Side-chain edits in a minibinder against a BON domain-containing protein

The site on this BON domain-containing protein from Rhodobacterales is largely helical and crowded with arginine, histidine and glutamine. A binder has to make close contact with these polar, often flexible side chains while paying for the water it strips from them. All structures and binding changes described here are computed predictions rather than measurements.

Target sequence: MPRNVWHRLREAEAVTVTRRLPVQFDLEARTEVATTGPVSLTRVAHQVRQDMWRGLQGVRGFSPAVRVELRTGGVCIIAGGRIDGAAPTEATLHRLQRLLESRAHQGRWLRHAALDPSARERGCACT

Starting binder sequence: SDLKFRRDVRKLVDELIKKGIVGDDILFILDDWVQENYPKVSWDEMDRKKALAMKMFKEEYRRRN

Structure prediction before any mutation:
Amino acid sequence: MPRNVWHRLREAEAVTVTRRLPVQFDLEARTEVATTGPVSLTRVAHQVRQDMWRGLQGVRGFSPAVRVELRTGGVCIIAGGRIDGAAPTEATLHRLQRLLESRAHQGRWLRHAALDPSARERGCACT
Amino acid sequence: SDLKFRRDVRKLVDELIKKGIVGDDILFILDDWVQENYPKVSWDEMDRKKALAMKMFKEEYRRRN
């Protein structure tokens, strides 16, 4: 069984989860998400990383990175990563922006990152 | 099948507990394993499988501690 090969870089008010070092955002998109309770920055980064990987399948040479910064009343999510070869296309950037701004995905990220375990178990009232 | 899924997760859970892996490393390993092995399921089914794997880990951890 492999160990987790993701690099986790912790700072006072931020966490970066990245496939490769150094952290490099050839592709980069941002969103700010309000929170109502405490969340784990690492778990937010994990959730975004997984959805980004699924949502951006087919992007050649892509190595994901997600940085989550604590903000007053919420978090700032910076997602993207390294792309070997040609610069990212405008279409790829648009797909990432749409993912980051999706309220359905944001809700799921925050539920799974909530520090209250019962909120994680009961919060998925999917419609 | 679900039988194969549960068998494979049980093996992974056993290894994680024996190695003393805890915290967010458990989450990363289980979620990545599910997504790697079931990449084409719906978003809802992916969430269901990830939740089941974590539940299986928590139940087995409690049985041993």

The binder has 65 residues and three helices, and it meets the site mainly through the second and third. Each design is made from the current lead, initially the starting binder, and compared with it.

The first edit, M54W, replaces a helix 3 methionine that has no steady target contact. The variant is predicted to bind tighter and becomes the current lead. The tryptophan has no lasting contact either, while binder Asp47 now rests against target Arg108 and binder Leu27 leaves target His46. These contacts do not clearly explain the gain.

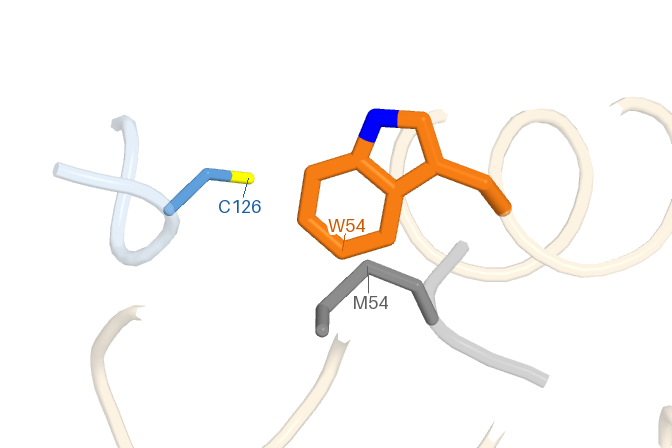
M54W near target Cys126, with the old side chain gray, the new one orange and target residues blue. Dashes in these pictures mark polar contacts in a single prediction; the discussion ignores those that don't recur across predictions.

Q35N shortens a helix 2 glutamine that lies against target Gln50 and hydrogen-bonds to its backbone. With this edit, predicted binding is greatly reduced. No reliable bound arrangement emerges. Asparagine keeps the amide but lacks a methylene, so it may fall short of the target backbone.

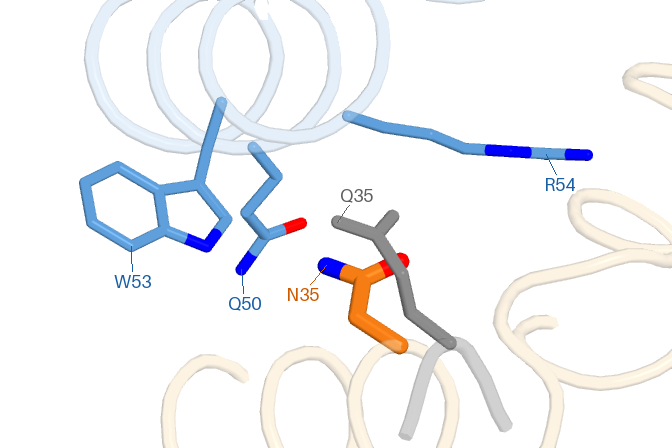
Q35N with target Gln50, Trp53 and Arg54.

M46F puts an aromatic ring in helix 3, where methionine leans on target Arg54. The edit is expected to lower affinity. The ring touches target Gln50 as well as Arg54, and binder Gln35 shifts from Gln50 to Arg54. The rigid ring may be displacing a useful polar interaction.

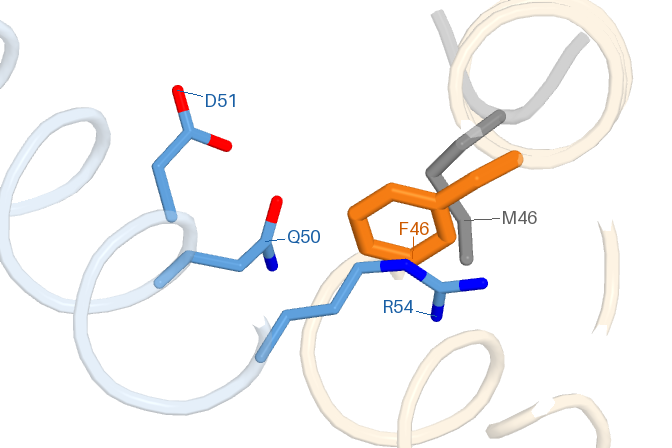
M46F with target Gln50, Asp51 and Arg54.

D32H replaces a helix 2 aspartate that forms a salt bridge with target Arg49 and a hydrogen bond with target Gln50. The prediction is a large loss of binding. The binder cannot be placed with confidence, plausibly because histidine offers the arginine no negative charge.

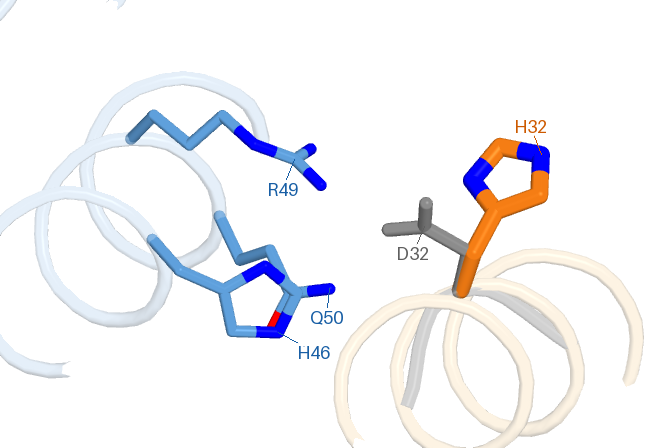
D32H laid onto the earlier design's pose, with target His46, Arg49 and Gln50.

V41E adds an acid to the loop between helices 2 and 3, where the valine backbone hydrogen-bonds to target Arg54. The edit pushes predicted binding downward. The backbone bond survives and binder Asp31 gains a hydrogen bond to target Gln47, but the glutamate forms no salt bridge. A nearby arginine does not guarantee an added acid a partner.

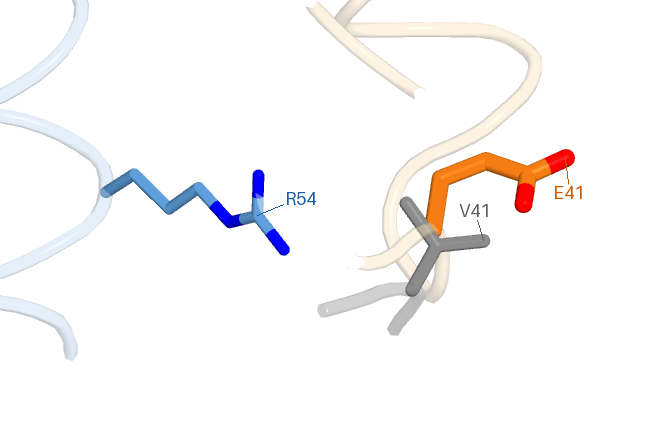
V41E with target Arg54.

V41A trims the same valine, whose contact with target Arg54 runs through the backbone. The variant is modelled as a weaker binder. Again the backbone bond persists, so contacts do not explain the loss. Since glutamate and alanine both fall short, valine's branched side chain may help shape the loop.

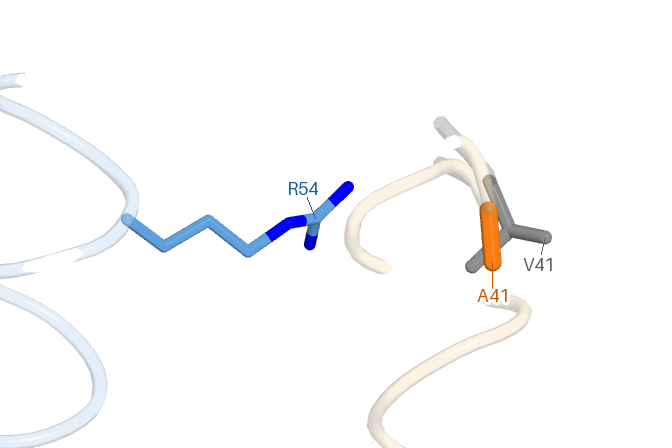
V41A with target Arg54.

D24P and F28H together alter helix 2, where the aspartate lies against target Arg43 in a salt bridge and the phenylalanine covers target Thr42 and His46. The variant is predicted to bind far more weakly than the current lead. It has no dependable pose. Lost charge, proline's backbone constraint or the more polar ring could each contribute, and this design cannot separate them.

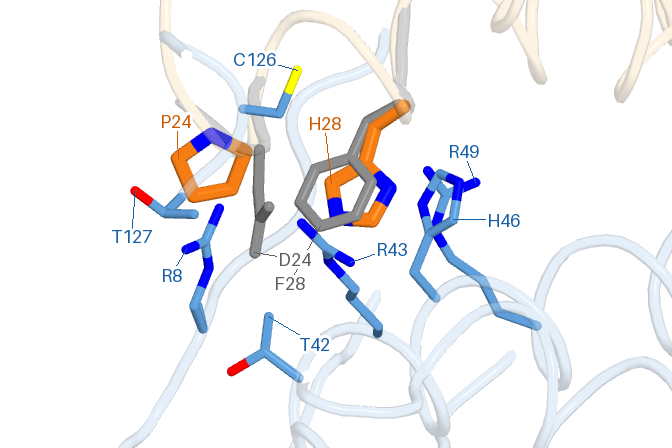
D24P and F28H laid onto the earlier design's pose, with target residues including Thr42, Arg43 and His46.

M56L changes a helix 3 methionine with no persistent target contact. With it applied, predicted binding is enhanced, and the edit joins M54W in the current lead. Leucine also stays off the target, but binder Trp54 now meets target His112, and binder Phe28 gains a backbone hydrogen bond with target Gln50. The effect is probably indirect, perhaps through how the binder's helices settle together.

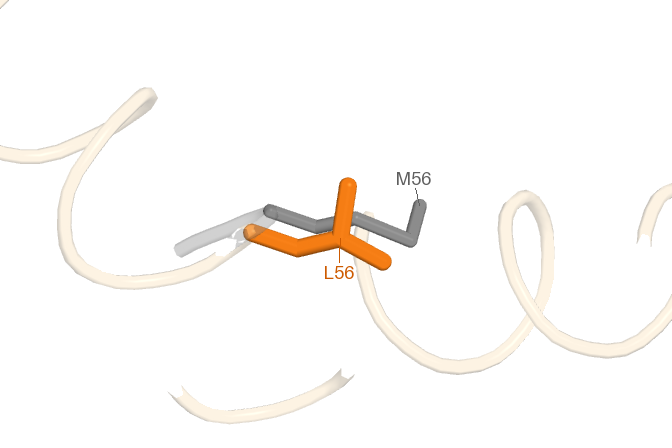
M56L, with no target residue close enough to be drawn.

Q35N and W43N come as a pair. Binder Gln35 engages target Gln50, while binder Trp43 in helix 3 lies across target Asp51, Arg54, Gly55 and His105. The pair is expected to lower affinity sharply, and the complex is left uncertain. Q35N alone has a similar effect in an earlier design, so the share due to W43N is unknown.

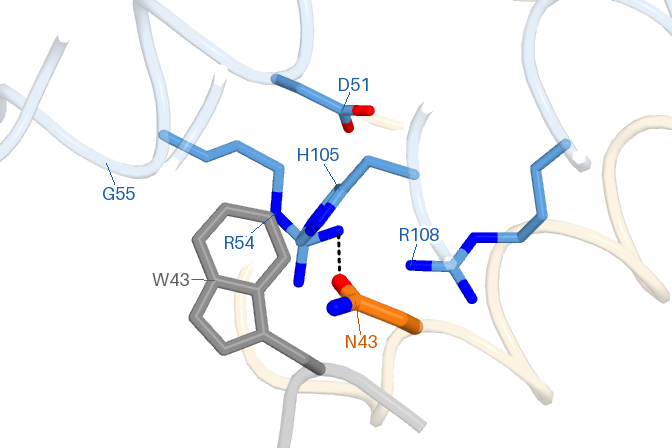
W43N with target Asp51, Arg54, Gly55, His105 and Arg108.

I29A trims a helix 2 isoleucine that grazes target Pro2, and D47L in the same design replaces a helix 3 aspartate salt-bridged to target Arg108. The prediction is a gain in binding, and both edits enter the current lead. Binder Ala29 has no steady target contact, while Leu47 rests on target Arg108 and His112. Binder Asp31 gains hydrogen bonds to target Gln47 and His112 and a backbone bond with Gln50. Leucine may suit the arginine's hydrocarbon stem and the histidine ring, although neither edit can be credited alone.

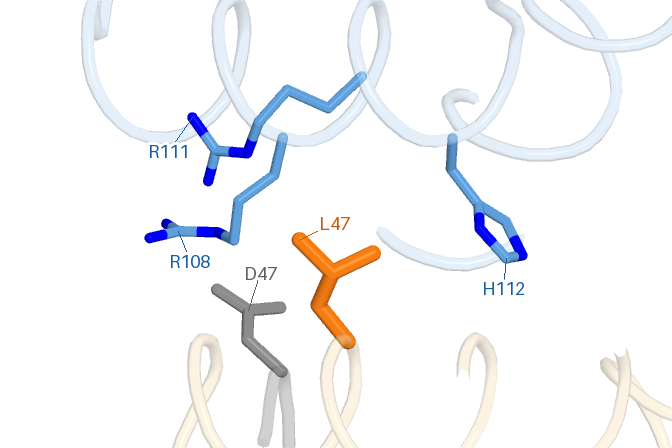
D47L with target Arg108, Arg111 and His112.

W43Q removes the binder tryptophan that now spans target Asp51, Arg54, His105 and Arg108. This drives predicted binding steeply downward. Glutamine only hydrogen-bonds to target Arg54, and binder Asp31 trades its new partners for target His46. A small amide probably cannot replace the broad indole surface.

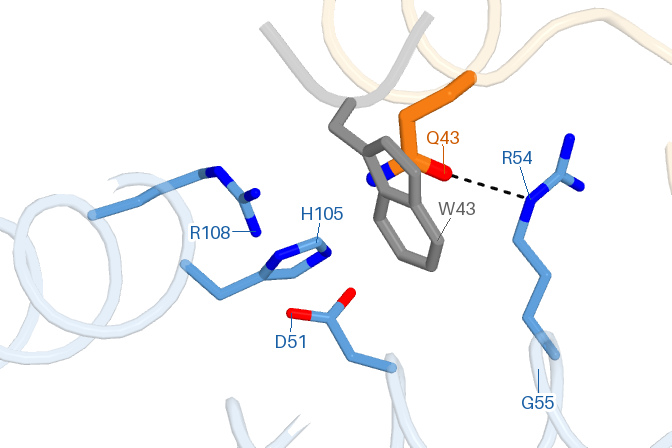
W43Q with target Asp51, Arg54, Gly55, His105 and Arg108.

P39I replaces a binder loop proline that just brushes target Arg54. The variant is modelled as a much poorer binder. Isoleucine makes fuller contact, with target Arg54 and Gln57, yet binder Asp31 loses target Gln47 and His112, and binder Asp44 loses its salt bridge to target Arg108. Proline's rigidity may help align the flanking helices.

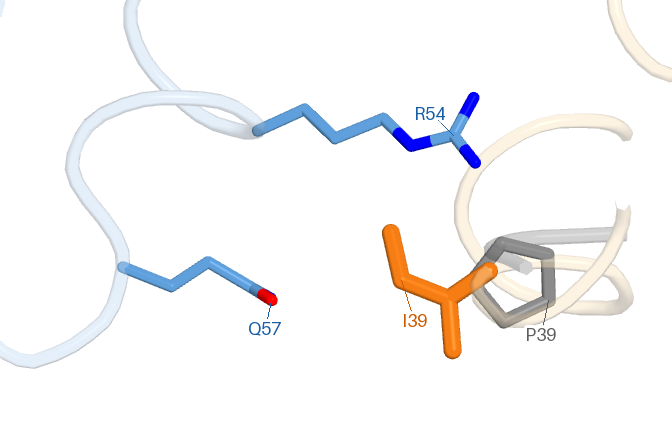
P39I with target Arg54 and Gln57.

W54L shrinks the helix 3 tryptophan, which in the current lead lies against target Arg43 and His112. The variant is predicted to bind far more weakly. Leucine merely skims target Cys126, and binder Asp31 loses its bonds with target Gln47, Gln50 and His112. Tryptophan is also favored over the original methionine, which suggests that a large ring is useful here.

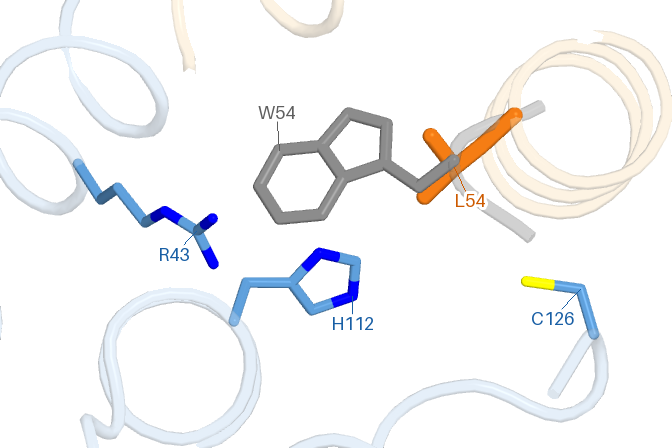
W54L with target Arg43, His112 and Cys126.

D32E lengthens the helix 2 acid that pairs with target Arg49 and hydrogen-bonds to target Gln50. Predicted binding is roughly maintained, and the current lead stays as it is. Glutamate keeps the salt bridge and touches target His46 in place of bonding to Gln50. Set beside D32H, this suggests that charge matters more here than length.

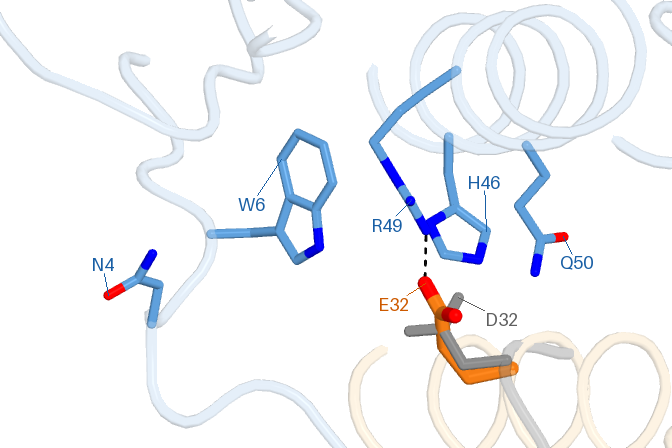
D32E with target residues including His46, Arg49 and Gln50.

D44H replaces the helix 3 aspartate paired with target Arg108. The edit is expected to lower affinity greatly. Histidine finds no steady partner, the binder shifts, and its Asp31 turns to target His46. The salt bridge may help hold the binder in register.

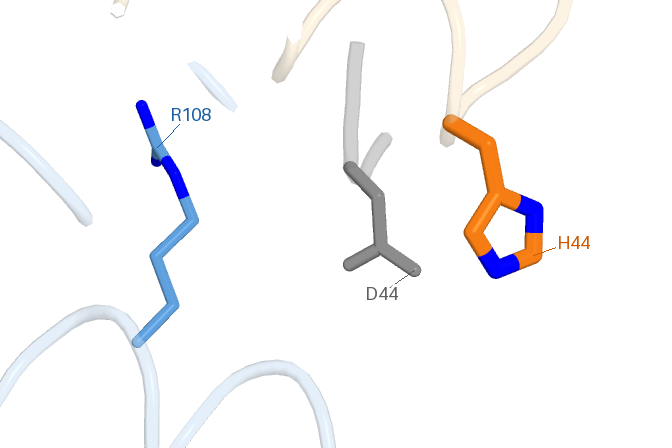
D44H with target Arg108.

F28Q exchanges the helix 2 ring that covers target Thr42, Arg43 and His46 for an amide. The computed result is a large loss of binding, with no trustworthy placement of the binder. This patch seems to favor a nonpolar ring, consistent with the earlier design containing F28H.

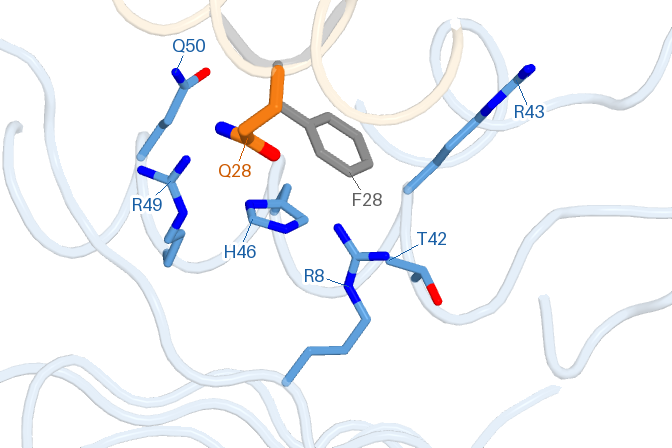
F28Q laid onto the earlier design's pose, with target residues including Thr42, Arg43 and His46.

D31L and L47D swap an acid and a leucine. Binder Asp31 bonds with target Gln47, Gln50 and His112, while binder Leu47 touches target Arg108 and His112. The swap moves predicted binding downward. In a shifted pose, binder Leu31 scarcely reaches target Gln50. Binder Asp47 regains its salt bridge to target Arg108 and bonds to His105, but sits near the like-charged target Asp51. Lost hydrogen bonds and repulsion may both contribute.

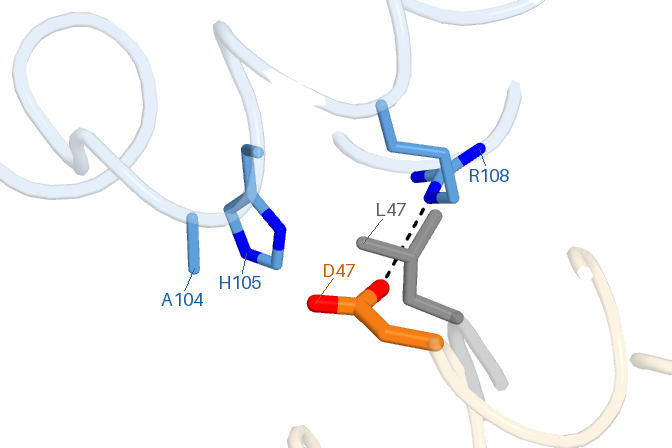
L47D with the old binder laid onto the new pose, beside target Ala104, His105 and Arg108.

D31K reverses the charge of the binder aspartate that links target Gln47, Gln50 and His112. The variant is modelled as a severely compromised binder, and its pose is unresolved. Lysine cannot accept hydrogen bonds as a carboxylate does, and the arginine-rich surface probably repels it.

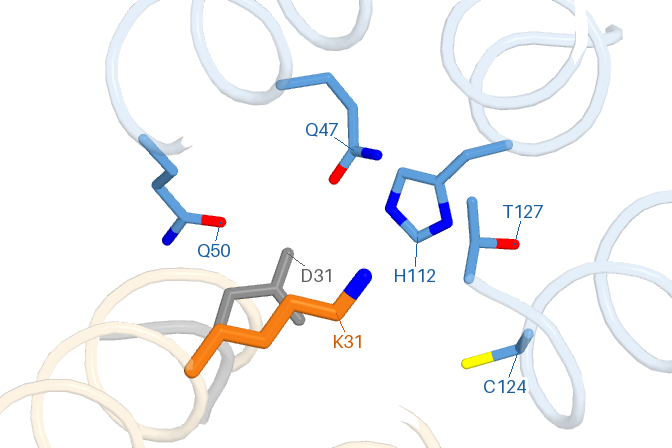
D31K with target residues including Gln47, Gln50 and His112.

The best design overall carries I29A, D47L, M54W and M56L. It is predicted to bind far better than the starting binder, and its interface is modelled with confidence.

Final binder sequence: SDLKFRRDVRKLVDELIKKGIVGDDILFALDDWVQENYPKVSWDEMLRKKALAWKLFKEEYRRRN

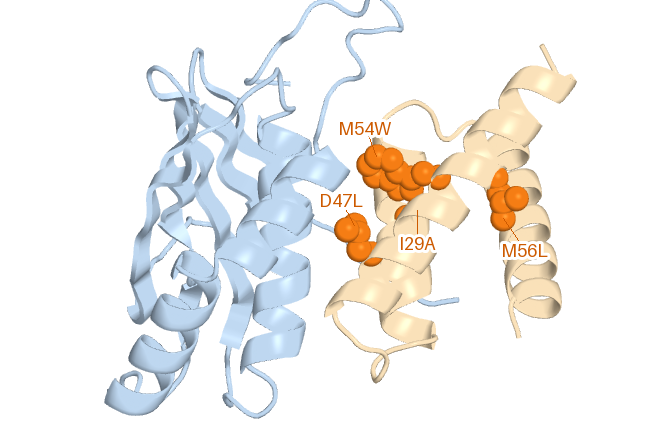
The final complex, with the target pale blue, the binder pale orange and the side chains that differ from the start as orange spheres.

The predictions favor a binder that combines well-placed acids with broad nonpolar side chains. On helix 2, they favor Asp31 facing target Gln47 and His112, either aspartate or glutamate at position 32 for target Arg49, and the full reach of Gln35 toward target Gln50. Binder Phe28 covers target Thr42, Arg43 and His46. Binder Asp24 and Asp25 pair with target Arg43 and Arg8, though neither is tested alone.

On helix 3, the predictions favor tryptophans at positions 43 and 54 against the target's arginines and histidines, Asp44 for target Arg108, and a flexible Met46 beside target Arg54. Binder Leu47 is favored in combination with Ala29, and Leu56 appears to help indirectly. The binder's loop is best left with Pro39 and Val41. The changes to avoid are removing the acids at positions 31, 32 and 44, replacing the interface rings with smaller or polar side chains, shortening Gln35, and adding bulk that gains local contact at the cost of hydrogen bonds elsewhere.